# Nanobody mutations against a ParB/Sulfiredoxin domain-containing protein

The target is a ParB/Sulfiredoxin domain-containing protein from Rhodospirillales.

Target sequence: MGIRLEERDLLDVAVEHGLKDYPFWAGAERRITDADIDRALAEERLIAPDDNRDPNTPMSAEEHAARVAWLVRHGDFRRMNLVFRNGRLCDGNHRFAACLYAGIERIRCVFMETDTVQAAAAA

Starting nanobody, numbered sequentially along the chain: QVQLVESGGGLVQPGGSLRLSCAASGFPIIYRRMSWVRQAPGEGFEWVSSINGLGRTRDGDSAKGRFTTSRDDAKNTLYLQMSNLQPEDTGVYYCATISSASLFGLLESWGQGTQVTVSS

A model of the two together, with the target as the first chain:
């Protein structure tokens, strides 16, 4: 497994990986908006990242926005990572959304490749 | 519901100073990407400056060295301190939220604007 750690320009890494908007989480009824996050912050409806949820009960768009709002309010963007596996964002969707909302310019990224994918890319 | 209200504009002589205010409601301003833009008579909109959720500012070419963007958490207000104003700075000044649904920084919600007039 090949692993690279890089600090990247958020816009560049987003464009390179086709991340044009807030993530759309499977099971949510719709994509979150700026207004959802605005409201969650204004009402102090925040869901911490370590909230253990039943994986068979999907979070609503408003609950996803509340988790993003928690990261915006309490997160340390200097210590956040976005994790990409084989070219796809596999961990950090709420962190990515928080970065978009706050307008973070640079973010730490972890790129993980399987040996098969990494060998093909190097060819 | 996002609302933005600009104030602090007026008539000033060349070389003068003004501080514009943008009172925000519906969200805490210190976490949001915001922008100041202006429109001179008969012209399109010109980006003046922006500020992100960490307080990092970026200035347009016309603003560099003369204007300072800041925020006040307690008043939920964005400010534009303008100095050494010239007749070319005349126009209506708006504050706006920057949409995060687009990577290109499109402006989403706007205030009604405040008039700045610099007479020669």
């Amino acid at each position: 497994m090949g692993i690279r750690l890089e600090e990247r320009d958020l816009l560049d890494v987003a464009v390179e990986h086709g991340l044009k908007d807030y993530p759309f989480w499977a099971g949510a009824e719709r994509r979150i908006t700026d207004a959802d996050i605005d409201r969650a912050l204004a009402e102090e409806r925040l869901i911490a990242p370590d909230d253990n949820r039943d994986p068979n009960t999907p979070m609503s768009a408003e609950e996803h926005a509340a988790r993003v709002a928690w990261l915006v309010r309490h997160g340390d963007f200097r210590r956040m990572n976005l994790v990409f596996r084989n070219g796809r964002l596999c961990d950090g969707n709420h962190r990515f959304a928080a970065c978009l909302y706050a307008g973070i310019e640079r973010i730490r990224c972890v790129f993980m490749e399987t040996d098969t994918v990494q060998a093909a890319a190097a060819a | 519901q996002v609302q933005l209200v600009e104030s602090g504009g007026g008539l000033v002589q060349p070389g003068g100073s003004l501080r514009l205010s943008c009172a925000a409601s519906g969200f805490p301003i210190i976490y949001r990407r915001m922008s100041w833009v202006r429109q001179a008579p008969g012209e399109g909109f010109e980006w003046v400056s922006s500020i992100n959720g960490l307080g990092r500012t970026r200035d347009g070419d016309s603003a560099k060295g003369r204007f300072t963007t800041s925020r006040d958490d307690a008043k939920n207000t964005l400010y534009l301190q303008m100095s050494n104003l010239q007749p070319e700075d005349t126009g209506v000044y708006y504050c706006a939220t920057i949409s995060s649904a687009s990577l290109f920084g499109l402006l989403e919600s706007w205030g009604q604007g405040t008039q700045v007039t610099v007479s020669s």

All structures here are modeled, so every effect on binding is a prediction, not a measurement.

## CDR3 and the arginines of CDR1

The first candidate puts phenylalanine in place of Ile98, serine in place of Ala101 and aspartate in place of Leu103, all in CDR3. Predicted affinity falls sharply from that of the starting design, which is the current lead. The binder's Leu103 normally rests against target Leu11 and Lys20, while the other two residues only graze the target. Putting a charge on that hydrophobic contact may be costly, but the model finds no reliable pose to confirm it.

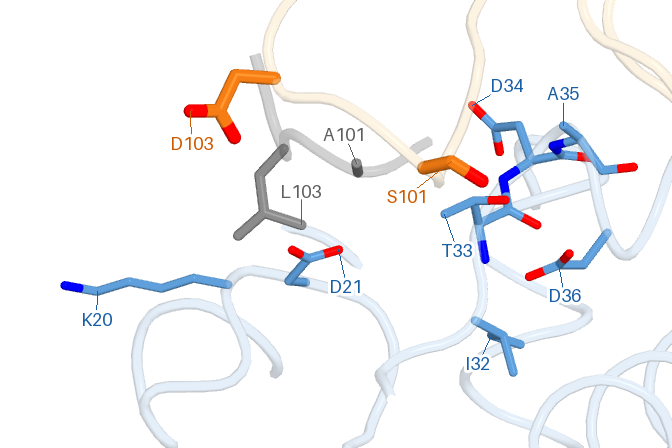
Aspartate 103 and serine 101 overlaid on the lead's pose near target Lys20, Asp21 and Asp34, with old side chains gray, new ones orange and target residues blue. Each close-up shows one of several predicted models, with close polar atoms joined by dashes; the description keeps to bonds found in a majority of the models.

With tryptophan in place of Arg32 and methionine in place of Arg33, the nanobody is far less likely to bind, by the model. In the lead, Arg32 forms salt bridges with target Asp34 and Asp38, and Arg33 lies along target Tyr101, Ala102 and Gly103. Neither replacement can pair with an acid, which may be why no convincing complex emerges.

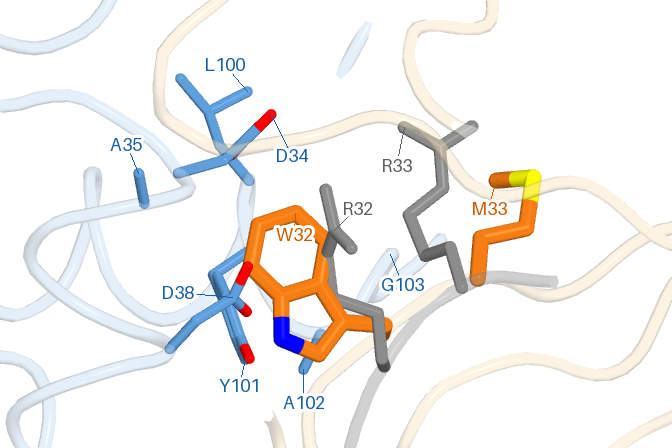
Tryptophan 32 and methionine 33 overlaid on the lead's pose, with target Asp34, Asp38 and Tyr101.

Next come phenylalanine in place of Ile98, serine in place of Ala101 and glycine in place of Ser102. This candidate underperforms in silico. Its Ser101 gains a hydrogen bond to target Asp21, Phe98 and Gly102 only skim the surface, and Arg33 loses contact with target Ala102. A pose does survive here with Leu103 intact, which adds suspicion to the earlier aspartate.

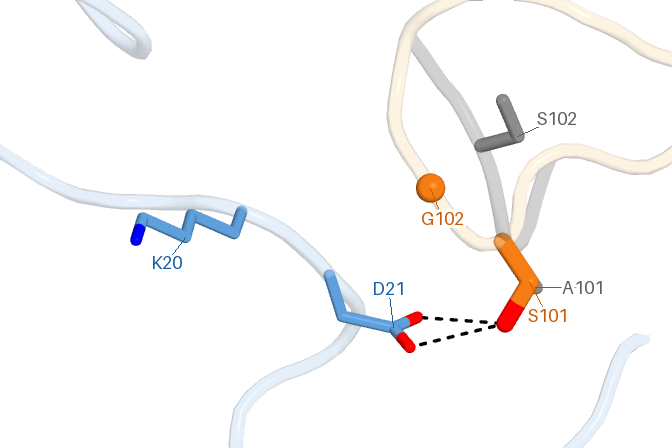
Serine 101 and glycine 102 beside target Lys20 and Asp21.

Serine in place of Arg32, with arginine in place of Gly53 in CDR2, is strongly disfavored by the calculation. Serine cannot supply the salt bridges. The binder's Gly53 sits close enough to target Ala102 for a backbone-to-backbone hydrogen bond, so arginine may also crowd that spot. With no dependable pose, both explanations remain inferences.

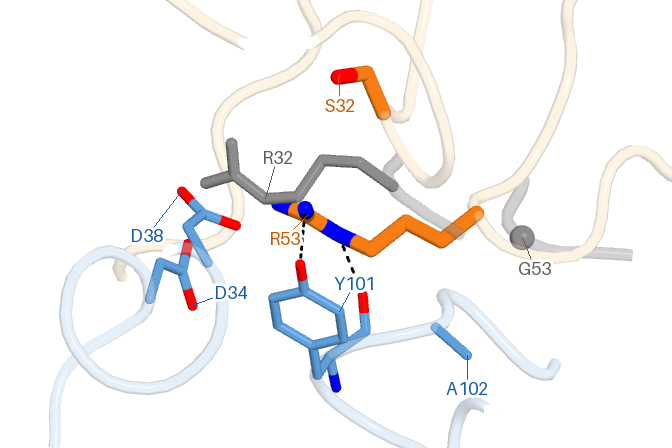
Arginine 53 and serine 32 with target Asp34, Asp38, Tyr101 and Ala102.

Predicted affinity also falls steeply with asparagine in place of Arg32 and tryptophan in place of Ser100. The lead's Ser100 nestles against target Tyr22 and Leu100, hydrogen bonding to the target's Asp34 and Leu100 backbone. A large indole may not fit there, and position 32 again loses its charge. The model cannot place this binder with confidence.

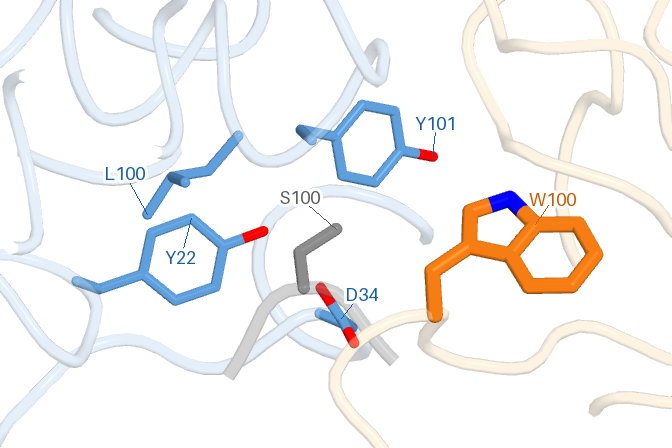
Tryptophan 100 overlaid on the lead's pose among target Tyr22, Asp34, Leu100 and Tyr101.

Another candidate carries lysine in place of Arg32, proline in place of Gly53 and aspartate in place of Ser102. It underperforms badly in silico and yields no trustworthy pose. Lysine keeps the charge, but proline lacks a backbone NH and could disturb the pairing with target Ala102. Aspartate, at a binder position with no steady contact, adds an acid to a loop near target Asp21. Lysine therefore gets no fair test.

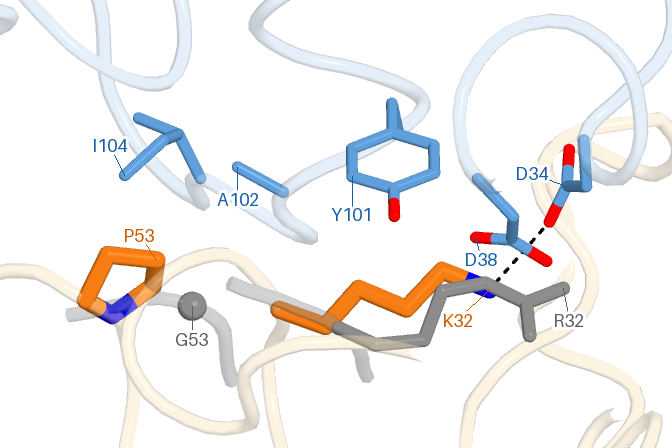
Lysine 32 and proline 53 near target Asp34, Asp38, Tyr101 and Ala102.

## The loops around target Asp34 and Tyr101 to Gly103

Serine in place of Tyr31, alanine in place of Arg33 and aspartate in place of Asn52 make the binder much less likely to bind, by the model. The lead's Tyr31 covers target Leu41, Val72 and Arg73, and its Asn52 hydrogen bonds to the backbone of target Gly103. The smaller residues at 31 and 33 probably give up packing, while aspartate lacks asparagine's side-chain donor. No firm pose is available to separate these effects.

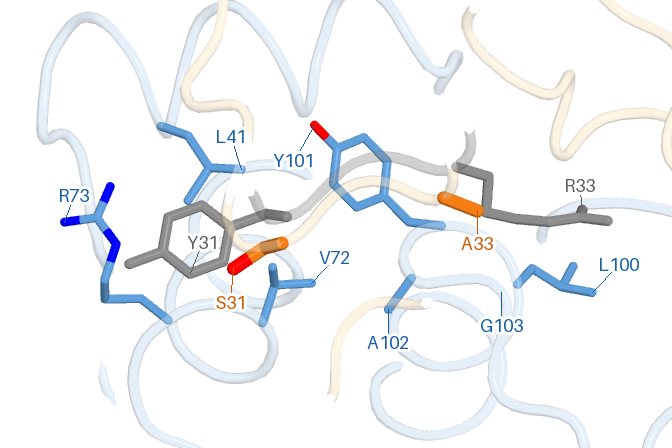
Serine 31 and alanine 33 facing target Leu41, Val72, Arg73 and Tyr101 to Gly103.

The calculation heavily disfavors serine in place of Arg32, leucine in place of Arg33 and glycine in place of Ser100. Both CDR1 arginines go, along with the hydroxyl at binder position 100, and no credible complex remains. Losing the salt bridges is a plausible cause, so this says little about glycine itself.

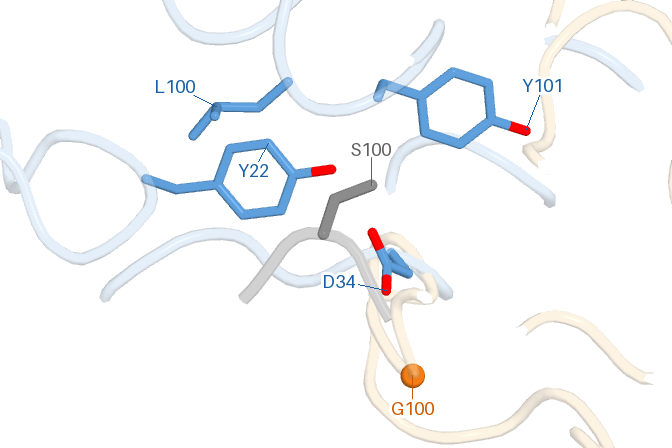
Glycine 100 overlaid on the lead's pose, with target Tyr22, Asp34, Leu100 and Tyr101.

With histidine in place of Gly26, tryptophan in place of Phe27 and arginine in place of Ala101, predicted affinity falls a long way. In the lead, Phe27 leans on target Asp38, while Gly26 and Ala101 make only glancing contact. Every replacement is larger, so crowding is possible, but the pose is too uncertain to identify a cause.

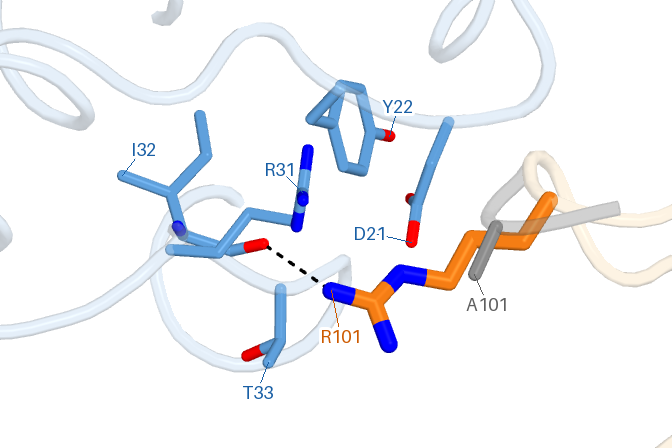
Arginine 101 near target Asp21, Tyr22, Arg31 and Thr33.

Histidine in place of Arg32 plus tryptophan in place of Ile98 underperforms by a wide margin in silico, again without a settled pose. Histidine is shorter than arginine and mostly neutral, making it a poor partner for target Asp34 and Asp38. Tryptophan adds bulk where the binder's Ile98 only brushes the same Asp34.

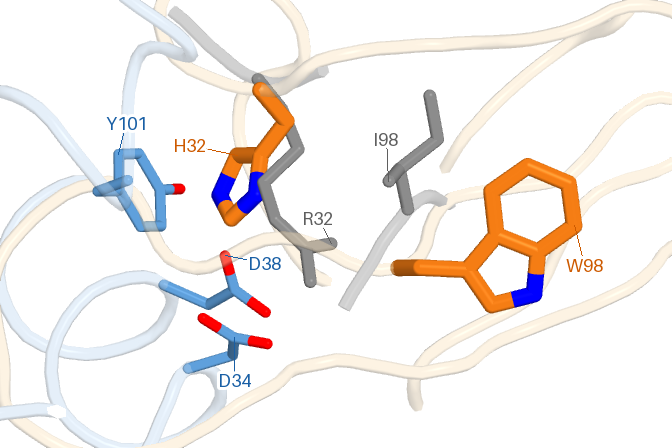
Histidine 32 and tryptophan 98 overlaid on the lead's pose beside target Asp34, Asp38 and Tyr101.

The next candidate has tryptophan in place of Arg33, lysine in place of Asn52 and methionine in place of Arg58. By the model, it is far less likely to bind. The first two mutations alter the binder's fit against target Gly103, and the third removes a salt bridge to target Glu105. Any could explain the lack of a reliable pose.

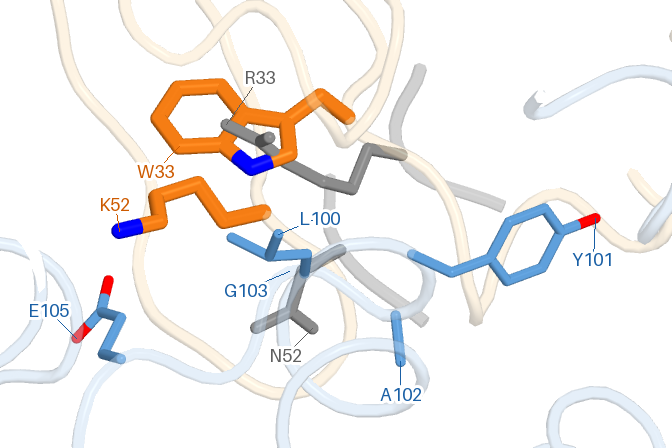
Tryptophan 33 and lysine 52 near target Tyr101, Ala102, Gly103 and Glu105.

Phenylalanine in place of Tyr31, serine in place of Gly53 and glutamine in place of Arg56 come next, and predicted affinity rises. Phe31 still covers target Leu41, Val72 and Arg73, though without the hydrogen bond to Arg73. Ser53 keeps the backbone bond to target Ala102 and now packs against it too. Gln56 gives up a salt bridge to target Glu105, which the binder's Arg58 still serves.

Elsewhere, the binder's Glu108 settles against target Asp34, while its Pro28, Arg33 and Leu54 lose contact with target Ala42, Ala102 and Phe77, respectively. A snugger fit at position 53 may outweigh the losses, but no mutation is isolated. All three carry forward as the current lead.

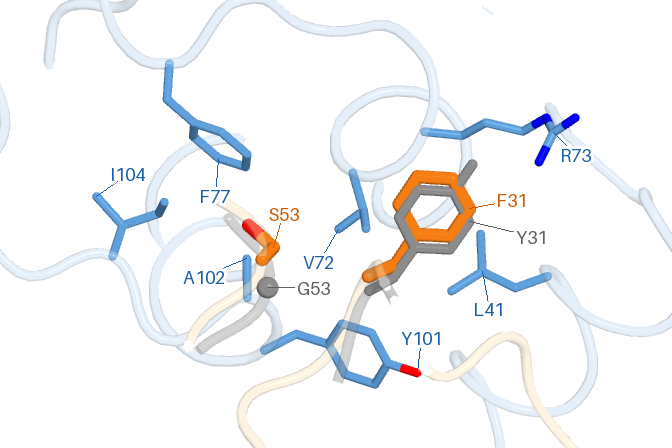
Phenylalanine 31 and serine 53 against target Leu41, Val72, Arg73 and Ala102.

## Binder positions 27 and 100 and their neighbors

On this new lead, leucine in place of Phe27 and leucine in place of Ser100 are disfavored by the calculation. Leu27 all but lets go of target Asp38. The binder's Leu100 finds target Leu11, Leu100 and Gly103, but loses serine's hydrogen bonds to target Tyr22 and Asp34. The binder's Ser99 now bonds to that Asp34 and its Ala101 meets that Tyr22, apparently without making up the difference.

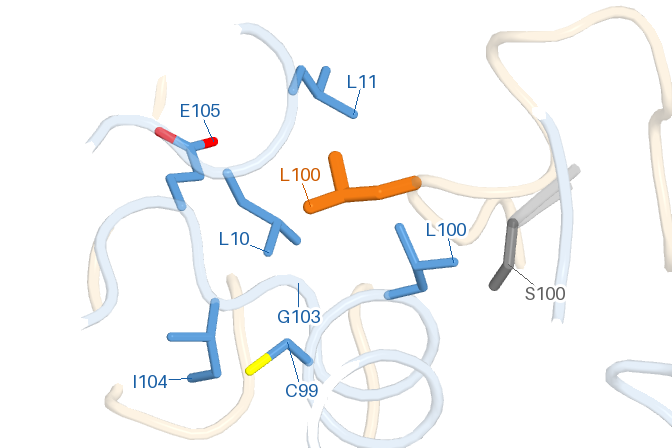
Leucine 100 of the binder among target Leu11, Leu100, Gly103 and Ile104.

Isoleucine in place of Pro28, glutamate in place of Ser100 and tyrosine in place of Glu108 together send predicted affinity falling sharply. Tyrosine removes a negative charge near target Asp34, but glutamate brings another to that same residue. The binder also loses the proline that rests on target Leu41. Repulsion and a poor fit are plausible, though the model offers no dependable pose.

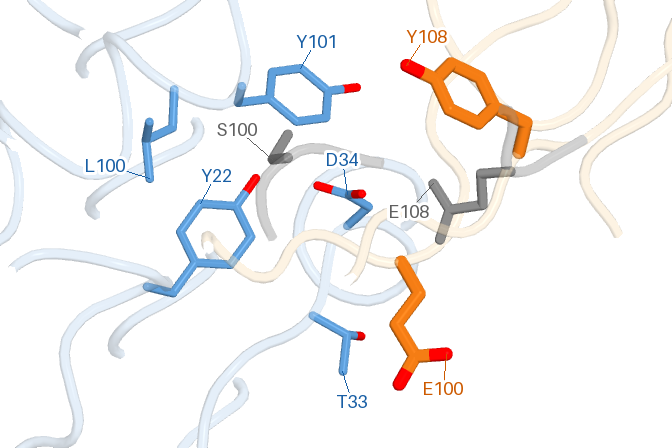
Glutamate 100 and tyrosine 108 overlaid on the lead's pose near target Tyr22, Thr33 and Asp34.

A candidate with isoleucine in place of Phe27 and glycine in place of Ser100 outperforms the current lead in silico. Ile27 keeps the packing on target Asp38. Gly100 gives up serine's contacts with target Tyr22 and Leu100, but retains the backbone hydrogen bond to target Asp34. The binder's Ser99 also bonds to that aspartate, and its Arg32 and Arg33 gain packing on target Asp38 and Ala102, respectively.

Glycine may let the loop settle more comfortably, provided the arginines missing from the earlier Gly100 candidate are present. The two mutations share the credit, and both join the current lead.

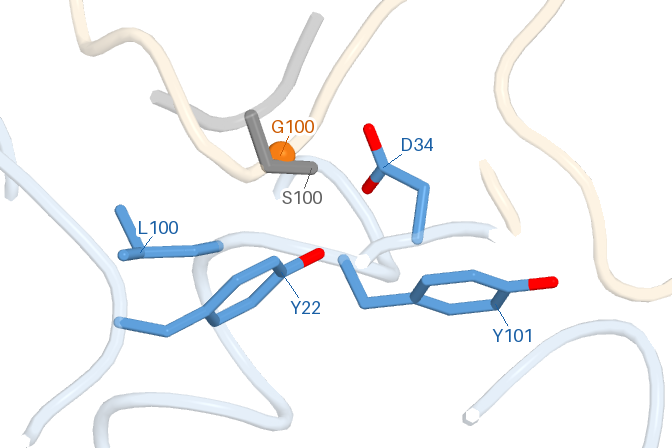
Glycine 100 beside target Tyr22, Asp34, Leu100 and Tyr101.

## CDR2 and target Ala102 to Glu105

With threonine in place of Ser53, aspartate in place of Arg58 and serine in place of Ala101, the nanobody is much less likely to bind, by the model. Thr53 keeps its contacts with target Ala102 and adds a hydrogen bond, while Ser101 packs on target Tyr22 just as alanine does. The clear loss is the binder's remaining salt bridge to target Glu105, making the charge reversal at 58 the likeliest cause.

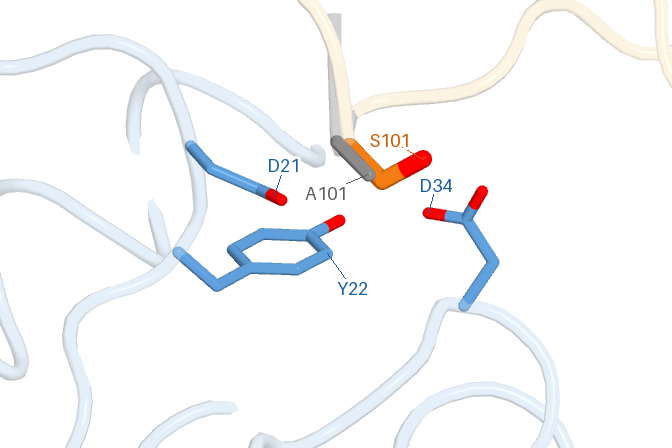
Serine 101 near target Asp21, Tyr22 and Asp34.

Glutamine in place of Ser53 and aspartate in place of Ser99 are strongly disfavored by the calculation. Gln53 keeps the backbone bond to target Ala102 and reaches further, to target Phe77 and the Val72 backbone. Asp99, however, trades a hydrogen bond to target Asp34 for a close like charge, and the binder's Arg32 and Arg33 lose their recently gained packing. Repulsion probably outweighs the extra contacts.

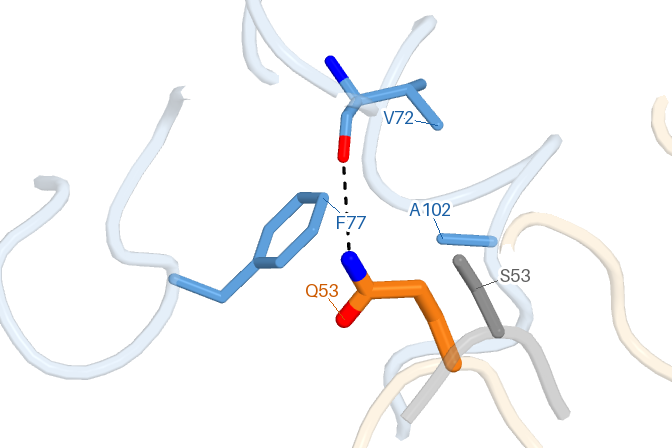
Glutamine 53 with target Val72, Phe77 and Ala102.

Predicted affinity falls with lysine in place of Gly26, glutamine in place of Arg33 and tyrosine in place of Asn52. Lys26 stays on the fringe, near target Asp38 and Ala42. Gln33 preserves arginine's packing and adds hydrogen bonds to the backbone of target Leu100 and Tyr101. Tyr52 still touches target Gly103 but no longer bonds to it. That loss, or the missing charge at 33, may explain the decline.

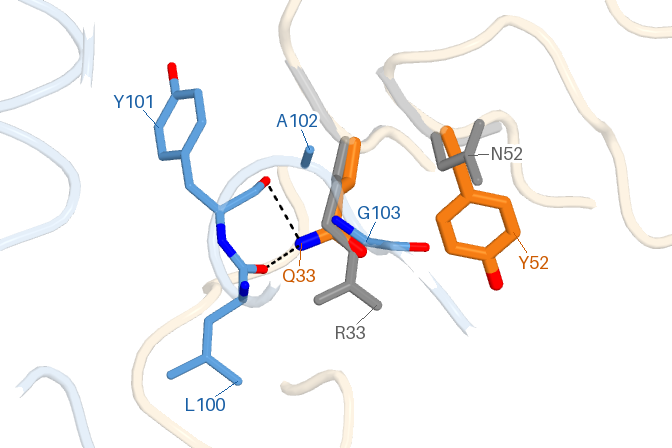
Glutamine 33 and tyrosine 52 along target Leu100, Tyr101, Ala102 and Gly103.

## What the target wants from a binder

The best design overall carries Ile27, Phe31, Ser53, Gln56 and Gly100. It outperforms the starting nanobody in silico, with a moderately confident predicted interface.

Final sequence: QVQLVESGGGLVQPGGSLRLSCAASGIPIIFRRMSWVRQAPGEGFEWVSSINSLGQTRDGDSAKGRFTTSRDDAKNTLYLQMSNLQPEDTGVYYCATISGASLFGLLESWGQGTQVTVSS

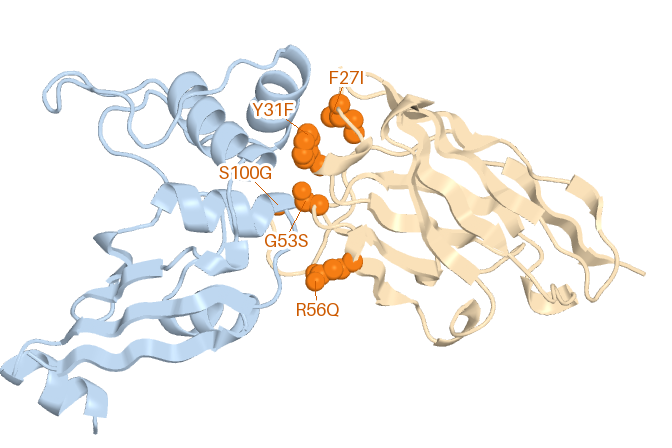
The whole final complex, with the target pale blue, the binder pale orange and the side chains that differ from the start as orange spheres.

The predictions favor a positive charge facing the acidic patch at target Asp34 and Asp38. In the best design, the binder's Arg32 pairs with Asp38, while its Ser99 and Gly100 backbone hydrogen bond to Asp34. Every candidate lacking Arg32 loses its pose, although each has other mutations too.

Along target Tyr101 to Glu105, the model prefers Arg33 for packing, Asn52 for its bond to the Gly103 backbone, a small serine at 53 against Ala102, and Arg58 for the salt bridge to Glu105. The binder's Arg56 appears dispensable.

Hydrophobic residues complete the favored interface. The binder's Phe31 covers target Leu41, Val72 and Arg73 without needing a hydroxyl, and its Leu103 meets target Leu11, Ala14 and Lys20. Its Ile27, Pro28 and Leu54 lie against target Asp38, Leu41 and Ile104, respectively.

The calculations argue against acids at binder positions 58, 99, 100 and 103, and against bulky side chains at 100, though all were tested in combination. Extra contacts alone do not earn a better prediction here, especially when they come with a lost salt bridge or a new negative charge beside target Asp34.